# Nanobody variants against UPF0200 protein TON_1344

The target is UPF0200 protein TON_1344 from *Thermococcus onnurineus*.

Target sequence: MIIIVTGMPGSGKSKIVKEFEKRGVPSVSMGDVVREETAKRGLELTKENVAKVSIRLRQELGQNAVAKLAVEKVRELLRKNKVVVIDGVRSLDEVGTFRSAFPGEEIIIVAVHTPPHMRFERLKARGRHDDPQSWEDFEERDWKELKFGIGNVIAMADYMIVNDCPKEEYERRVQELVEKILAEH

Starting nanobody, numbered sequentially: QLQLVESGGGLVQAGGSLRLSCTASGSTRYMGWFRQGPGKEREFVAYIFWKSGSTYYADSVKGRFTISRDNAKNTLYLQMNSLKSEDTAVYYCAANDEDDDYGELVWGKGTRVTVSS

The predicted pose of the binder on its target:
Amino acid sequence: MIIIVTGMPGSGKSKIVKEFEKRGVPSVSMGDVVREETAKRGLELTKENVAKVSIRLRQELGQNAVAKLAVEKVRELLRKNKVVVIDGVRSLDEVGTFRSAFPGEEIIIVAVHTPPHMRFERLKARGRHDDPQSWEDFEERDWKELKFGIGNVIAMADYMIVNDCPKEEYERRVQELVEKILAEH
Amino acid sequence: QLQLVESGGGLVQAGGSLRLSCTASGSTRYMGWFRQGPGKEREFVAYIFWKSGSTYYADSVKGRFTISRDNAKNTLYLQMNSLKSEDTAVYYCAANDEDDDYGELVWGKGTRVTVSS
Repeated sequence: MIIIVTGMPGSGKSKIVKEFEKRGVPSVSMGDVVREETAKRGLELTKENVAKVSIRLRQELGQNAVAKLAVEKVRELLRKNKVVVIDGVRSLDEVGTFRSAFPGEEIIIVAVHTPPHMRFERLKARGRHDDPQSWEDFEERDWKELKFGIGNVIAMADYMIVNDCPKEEYERRVQELVEKILAEH
Repeated sequence: QLQLVESGGGLVQAGGSLRLSCTASGSTRYMGWFRQGPGKEREFVAYIFWKSGSTYYADSVKGRFTISRDNAKNTLYLQMNSLKSEDTAVYYCAANDEDDDYGELVWGKGTRVTVSS
């Protein structure tokens, strides 16, 4: 079984991935696939270099390049594990690549939603150098993610969890969701 | 907030060895070492990806440097062998914050390595 975890930046999807990992379920990050390719090319893991490598991978391998590279990592994990999480799928074309590569595997999409203003305030409160400094910058970054197709993946989710609550309540909702998914499949 | 603390820098003679350490205060998926020599731009040295165990090195350090980790101590290491004068730099630890969806690196303050002839 393959579990795809998706959500807008700042939604809290990492808590879901960590909860699966605590239960012995391994994961593959789509973003880390690109970062490993960037590192393999001898480049610093800067936002700019990762973006450039992402573009070049699509030129070399087509629009589903990152998913095609991730297939090999997922295949290796499935040899030793019944369940694998894929973190950070951003298009239905990428979902289709995994369906084609693993026709015998059940694929479950889990989406996280957090209201945009809450995501912005959370990113602003942590105050990292590369975090959005204004609502306009934040919104522009969200539109880039939507243009990639992440909204389509979220809309096609089999499970939806909302992170609109205090941290402790969200962690409880995550635990219950992960238990439900693993029990039902 | 993820914090990184480097240690193990110092003065070493050419041909010698040194081991740098970096302790992370939180969860990471990948970590790396960078260096900045006098009057130079910061350059990549090595990466390690936590789950895959994959390692990547700059050509200038391949075969001489080894990146590794201790999961129990949440600590990154850089074993530097056959040191050369051109390895003189401030060495920076960098890591992702696992809770950061943007994937931007967090940086340590650095530790100085000086290789004398």

All structures and binding effects are computed, not measured.

## 1. Asp99Tyr

The design containing Asp99Tyr is predicted to bind more loosely than the starting nanobody, which remains the incumbent. Binder Asp99 forms a salt bridge with target Lys18, whereas the tyrosine rests against target Lys15. Binder Glu98 takes over the bridge, but losing an acid beside these lysines may still be costly.

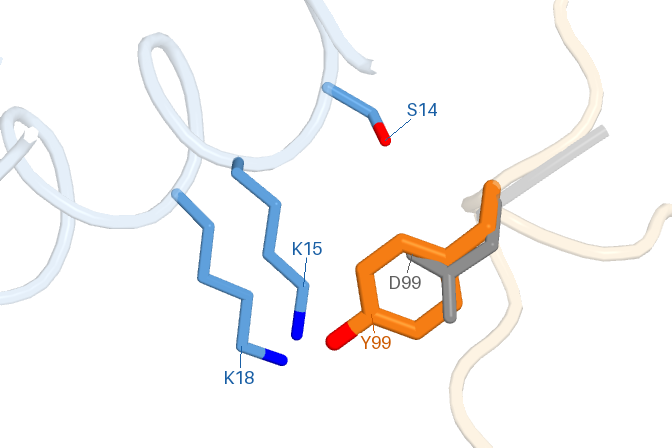
Asp99Tyr near target Ser14, Lys15 and Lys18, with the old side chain gray, the new one orange and target residues blue. Each close-up shows one of several predicted models, with close polar atoms joined by dashes; a bond that most other predictions lack is treated as absent in the text.

## 2. Asp100Asn/Asp101Glu

There is reason to expect that Asp100Asn/Asp101Glu strengthens binding, and it becomes the incumbent. Binder Asn100 gives up salt bridges to target Arg126 and Arg128 but stays against the latter. Binder Glu101 keeps the aspartate's contacts with target Pro9 and the Gly10 backbone. The gain may come from adjustments along the loop, where binder Glu98 now pairs with target Lys18.

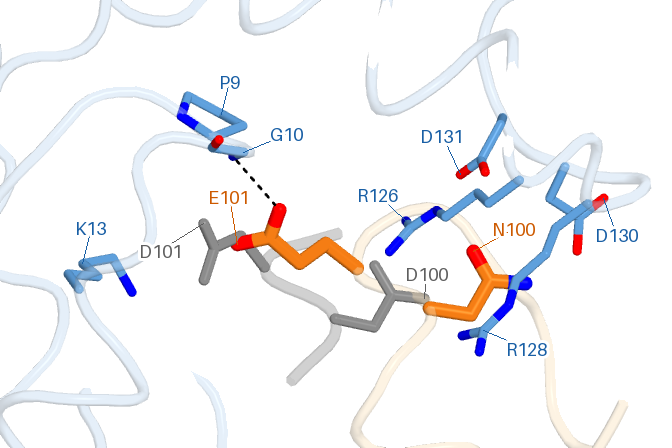
Asp100Asn/Asp101Glu with target Pro9, Gly10, Arg126 and Arg128.

## 3. Glu101Asp

For Glu101Asp, binding is expected to be weaker than the incumbent's. Either acid touches target Pro9 and hydrogen bonds to the Gly10 backbone, but with the shorter one, binder Glu98 loses its bridge to target Lys18. Glutamate's extra methylene may let the loop sit better, and it is retained.

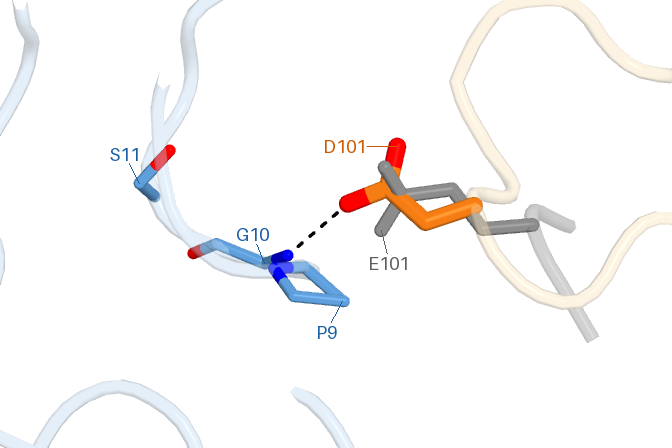
Glu101Asp beside target Pro9, Gly10 and Ser11.

## 4. Tyr47Met/Asp97Gln

Tyr47Met/Asp97Gln is predicted to destabilize the complex. Methionine preserves packing with target Ala39 and Leu45 but lacks the hydroxyl that bonds to the Leu45 backbone. Glutamine stays against target Arg128 without the aspartate's salt bridge. Either polar loss could be responsible.

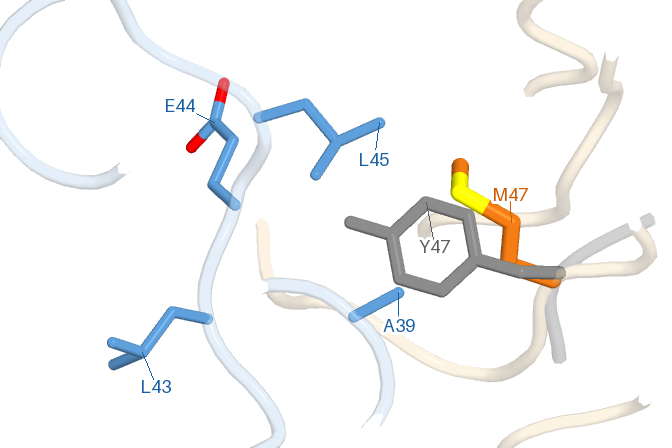
Tyr47Met with target Ala39, Leu43, Glu44 and Leu45.

## 5. Tyr30Gln/Tyr102Glu

With Tyr30Gln/Tyr102Glu, predicted binding moves downward. Binder Gln30 still meets target Leu45 but loses the tyrosine's packing and hydrogen bond with target Arg35. Binder Glu102 trades broad ring contacts for a salt bridge to target Arg141, at the price of approaching the like-charged target Glu145. The two effects cannot be separated.

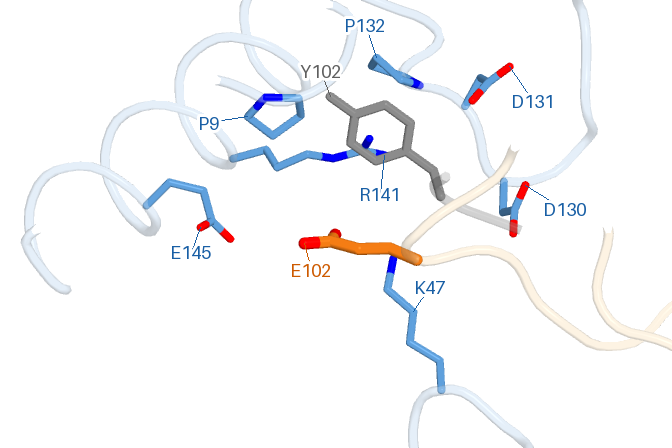
Tyr102Glu among target Pro9, Pro132, Arg141 and Glu145.

## 6. Tyr56Lys/Asp99Trp

Tyr56Lys/Asp99Trp on the binder puts predicted binding far below the incumbent's. Binder Tyr56 ordinarily hydrogen bonds to target Glu36 and lies along Ala39 and Lys40 of the same helix, while the binder's Asp99 backbone bonds to target Arg126 and Arg128. The variant cannot be placed reliably on the target, so its contacts are unknown.

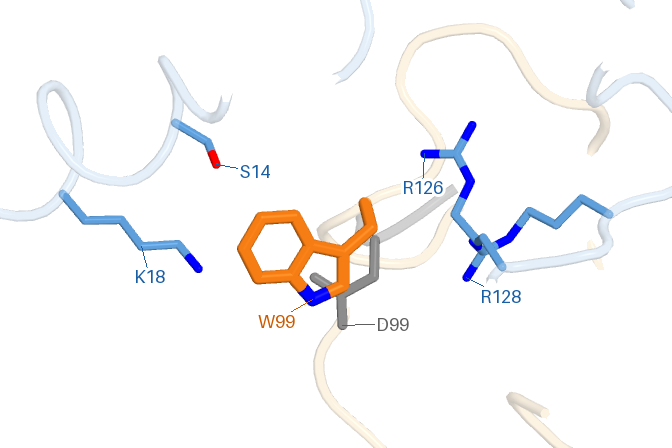
Asp99Trp with target Ser14, Lys18, Arg126 and Arg128.

## 7. Asp99Gln/Asn100Lys

The design containing Asp99Gln/Asn100Lys is predicted to bind far more loosely. Binder position 99 loses its backbone bonds to target Arg126 and Arg128 and finds no lasting partner. Binder Lys100 brings positive charge against those arginines, and binder Asp97 loses its salt bridge there. Repulsion plausibly contributes, though neither mutation is isolated.

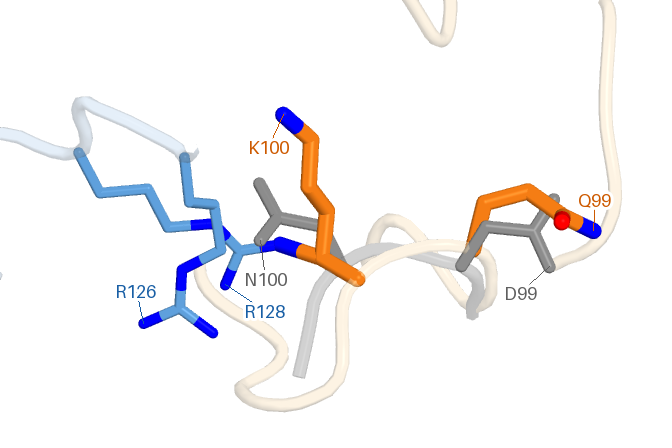
Asp99Gln/Asn100Lys near target Arg126 and Arg128, with the old binder overlaid on the new pose.

## 8. Tyr102Gly/Glu104Asp

There is reason to expect that Tyr102Gly/Glu104Asp makes binding slightly stronger, and both mutations are carried forward. Glycine abandons the ring's contacts, including target Pro9, Leu123 and Arg141, and only grazes target Arg35 and Lys47. Binder Asp104 likewise loosens the glutamate's hold on target Lys47. Although binder Tyr47 gains a bond to the target Leu43 backbone, the contacts do not readily explain the result.

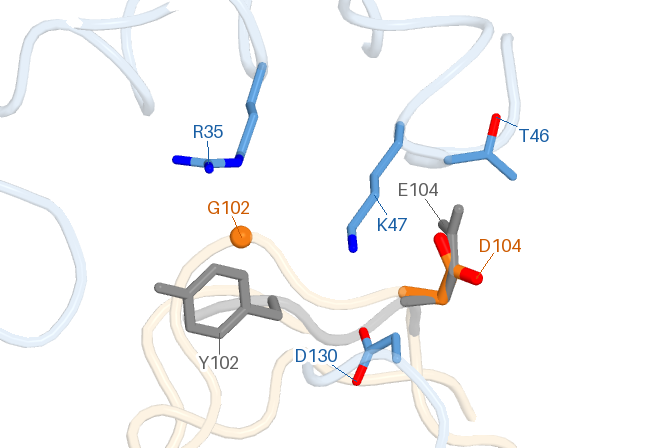
Tyr102Gly/Glu104Asp near target Arg35, Thr46, Lys47 and Asp130, with the old binder overlaid on the new pose.

## 9. Ser54Gly

For Ser54Gly, expected binding is on par with that of the incumbent, which stays. Removing the hydroxyl removes a hydrogen bond to target Glu36. That bond appears dispensable, perhaps because binder Ser52 and Tyr56 engage the same carboxylate.

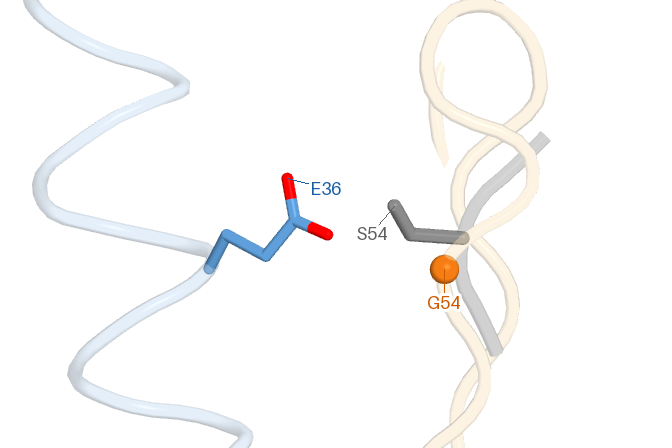
Ser54Gly beside target Glu36.

## 10. Ser52Tyr

Ser52Tyr leaves the predicted stability of the complex about unchanged. The serine's hydrogen bond to target Glu36 gives way to ring contacts with target Val28, Asp32 and Lys73, plus bonds to Asp32 and the target Ser29 backbone. Losses elsewhere, including binder Phe49's contact with target Ala39, may offset the larger footprint.

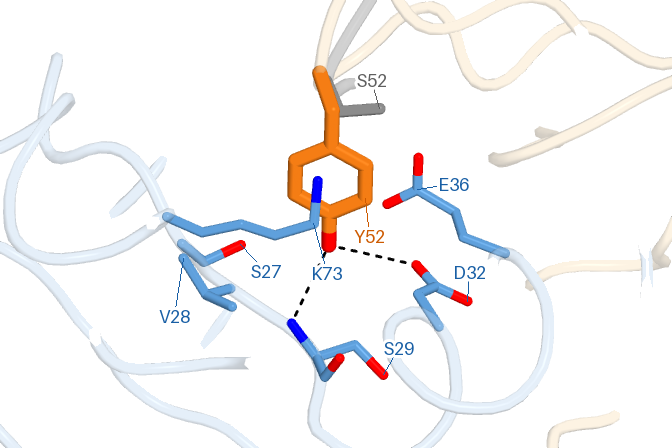
Ser52Tyr with target Val28, Ser29, Asp32, Glu36 and Lys73.

## 11. Asp97Pro/Glu101Asp

With Asp97Pro/Glu101Asp, predicted binding shifts in neither direction. Proline touches target Arg128 but cannot keep the salt bridge. Binder Asp101 gains a bridge to target Arg35 while exchanging one acidic neighbour, target Asp87, for another, Asp32. These gains and losses may cancel.

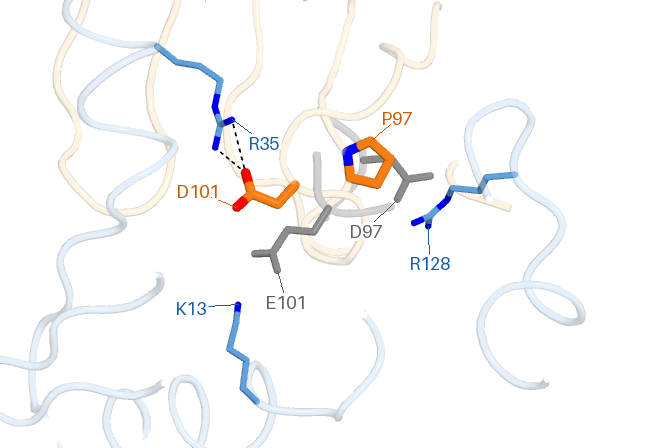
Asp97Pro/Glu101Asp with target Lys13, Arg35 and Arg128.

## 12. Gly103Phe

Gly103Phe on the binder raises predicted binding, giving a new incumbent. Where glycine only brushes target Lys47 and Asp130, phenylalanine lies against target Thr46, Lys47 and Val50 and bonds to Asp130 through its own backbone. The ring probably helps by covering the valine and the nonpolar parts of the threonine and lysine.

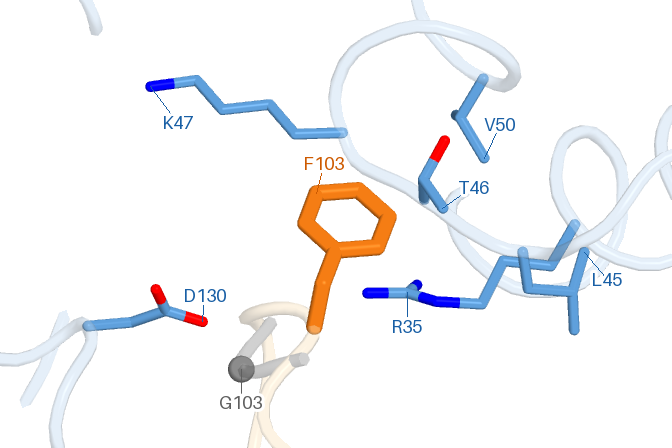
Gly103Phe with target Thr46, Lys47, Val50 and Asp130.

## 13. Lys51Ser/Glu98Phe

The design containing Lys51Ser/Glu98Phe is predicted to bind about as tightly as the incumbent. Serine replaces the lysine's salt bridge to target Glu21 with a hydrogen bond. Phenylalanine forfeits the bridge to target Lys18 but spreads over the target helix at Ser14, Val17, Lys18 and Glu21. Packing may compensate for the lost charge pairs.

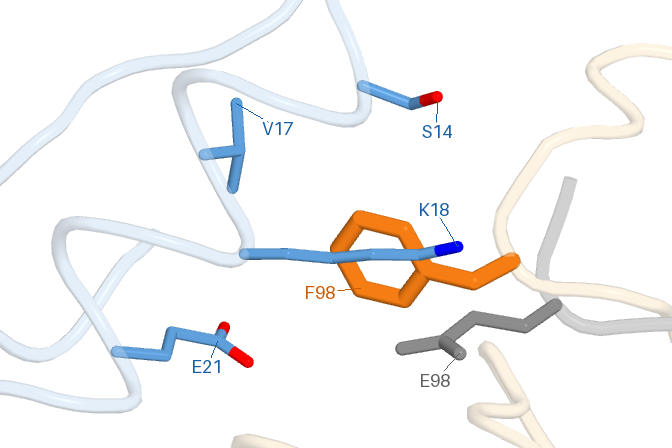
Glu98Phe beside target Ser14, Val17, Lys18 and Glu21.

## 14. Ser54Lys/Glu98Gln

There is reason to expect that Ser54Lys/Glu98Gln makes binding neither stronger nor weaker. Lysine touches target Glu36 without the serine's hydrogen bond. Glutamine stays against target Lys18, shedding both the salt bridge to it and the repulsion from target Glu21, which may be an even trade.

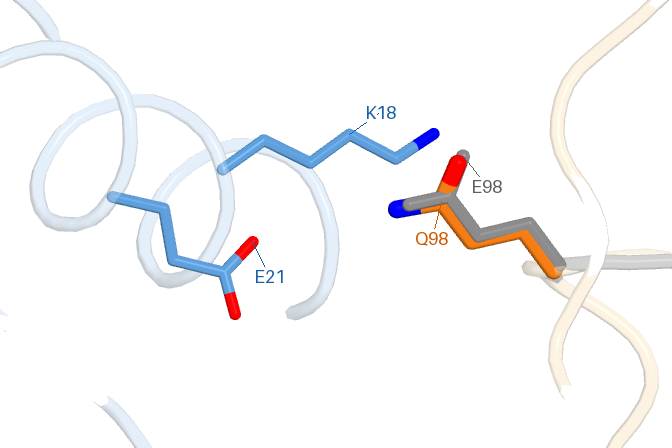
Glu98Gln with target Lys18 and Glu21.

## 15. Glu98Phe

For Glu98Phe alone, binding is expected to be weaker than the incumbent's. The bridge to target Lys18 again disappears, but the ring now reaches only target Ser14 and Lys18, and binder Lys51 loses its bridge to target Glu21. Comparison with design 13 suggests that serine at binder position 51 offsets the penalty, possibly by leaving the ring more room.

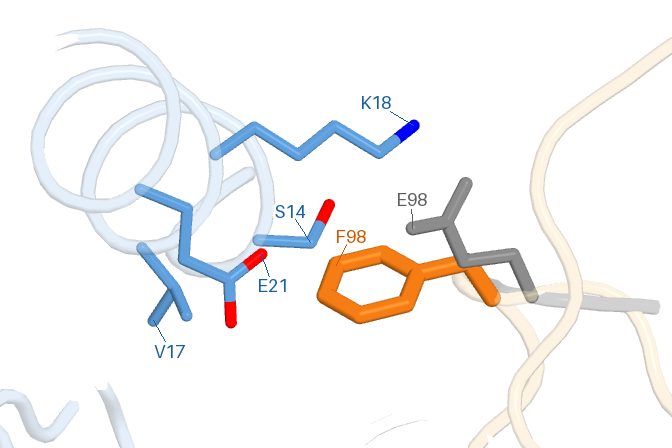
Glu98Phe with target Ser14, Val17, Lys18 and Glu21.

## 16. Ser52Thr/Gly102Tyr

Ser52Thr/Gly102Tyr leaves the modelled complex about as stable as before. Threonine loses the serine's hydrogen bond to target Glu36. Tyrosine replaces the glycine's backbone bond to target Arg35 with packing and hydrogen bonds at target Arg126, Asp131 and Arg141. As in design 8, extensive contact at this position appears optional.

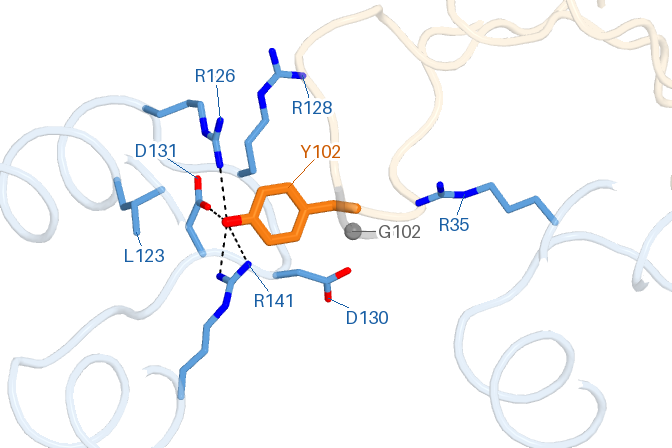
Gly102Tyr among target Arg35, Arg126, Asp131 and Arg141.

## 17. Phe103Trp

With Phe103Trp, predicted binding shows no clear movement. Tryptophan keeps the contacts with target Thr46, Lys47 and Val50 and extends its packing to target Arg35 and Asp130. Either aromatic ring seems to cover the useful surface, and phenylalanine is retained.

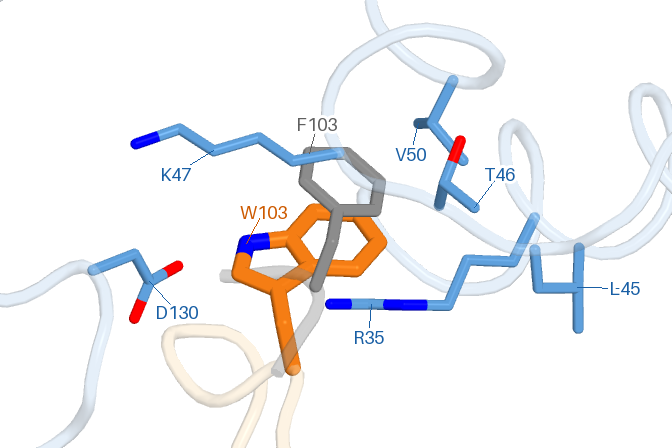
Phe103Trp with target Arg35, Thr46, Lys47, Val50 and Asp130.

## 18. Asp99Glu

Asp99Glu on the binder leaves predicted binding flat. Glutamate loses hydrogen bonds to target Ser14 and Arg128 but preserves the salt bridge with target Lys18. Since the designs with tyrosine, tryptophan or glutamine here all fare worse, charge may matter more than length, although the latter two carry a second mutation.

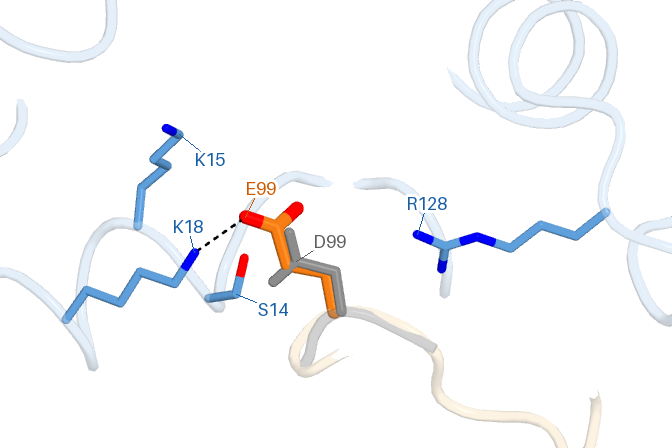
Asp99Glu near target Ser14, Lys15, Lys18 and Arg128.

## 19. Asp97Trp/Asn100Trp

The design containing Asp97Trp/Asn100Trp is predicted to bind with essentially unchanged tightness, and the incumbent stays. Binder Trp97 touches target Arg128 without the former salt bridge. Binder Trp100 reaches beyond that arginine to target Arg126, Asp130 and Asp131, and this wider packing may repay the loss.

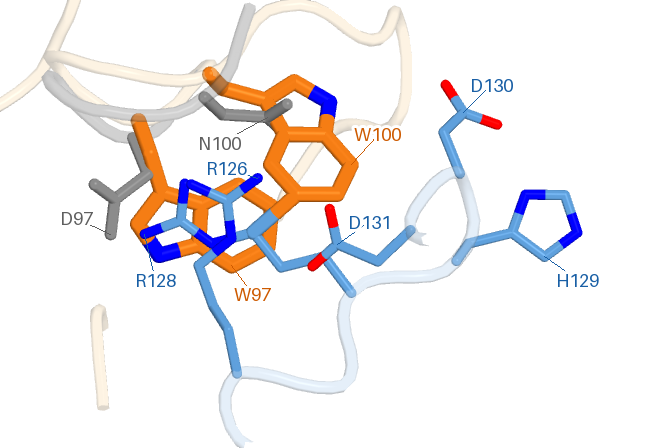
Asp97Trp/Asn100Trp with target Arg126, Arg128, His129, Asp130 and Asp131.

## Overall result

The best is design 12, which carries Asp100Asn/Asp101Glu/Tyr102Gly/Gly103Phe/Glu104Asp. It is predicted to bind far better than the starting nanobody, with a confidently modelled interface.

Final sequence: QLQLVESGGGLVQAGGSLRLSCTASGSTRYMGWFRQGPGKEREFVAYIFWKSGSTYYADSVKGRFTISRDNAKNTLYLQMNSLKSEDTAVYYCAANDEDNEGFDLVWGKGTRVTVSS

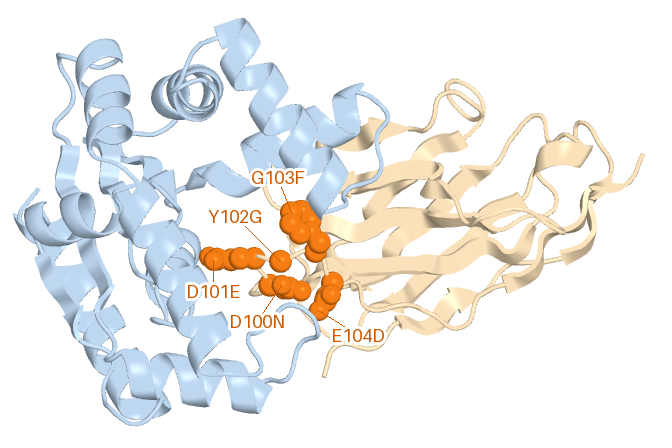
The final complex, with the target pale blue, the binder pale orange and side chains that differ from the start as orange spheres.

## What the predictions favor

The predictions favor an aromatic residue at binder position 103, covering target Thr46, Lys47 and Val50, and either acid at binder position 99, near target Lys18. Glutamate is preferred to aspartate at binder position 101 in the only direct comparison. Binder Gly102 and Asp104 offer a slight advantage as a pair.

The modelled interface also rests on binder Tyr30, Tyr47, Phe49 and Tyr56, whose rings cover the target helix and loop from Arg35 to Leu45. Keeping these tyrosines is favored, although each is replaced only alongside another mutation. Binder positions 52 and 54 tolerate losing their bonds to target Glu36, and added bulk at 52, or at 97 and 100 together, brings no clear gain.

The predictions argue against removing the acid at binder position 99, against phenylalanine at 98 while binder Lys51 remains and, less certainly, against a positive charge at 100, facing target Arg126 and Arg128.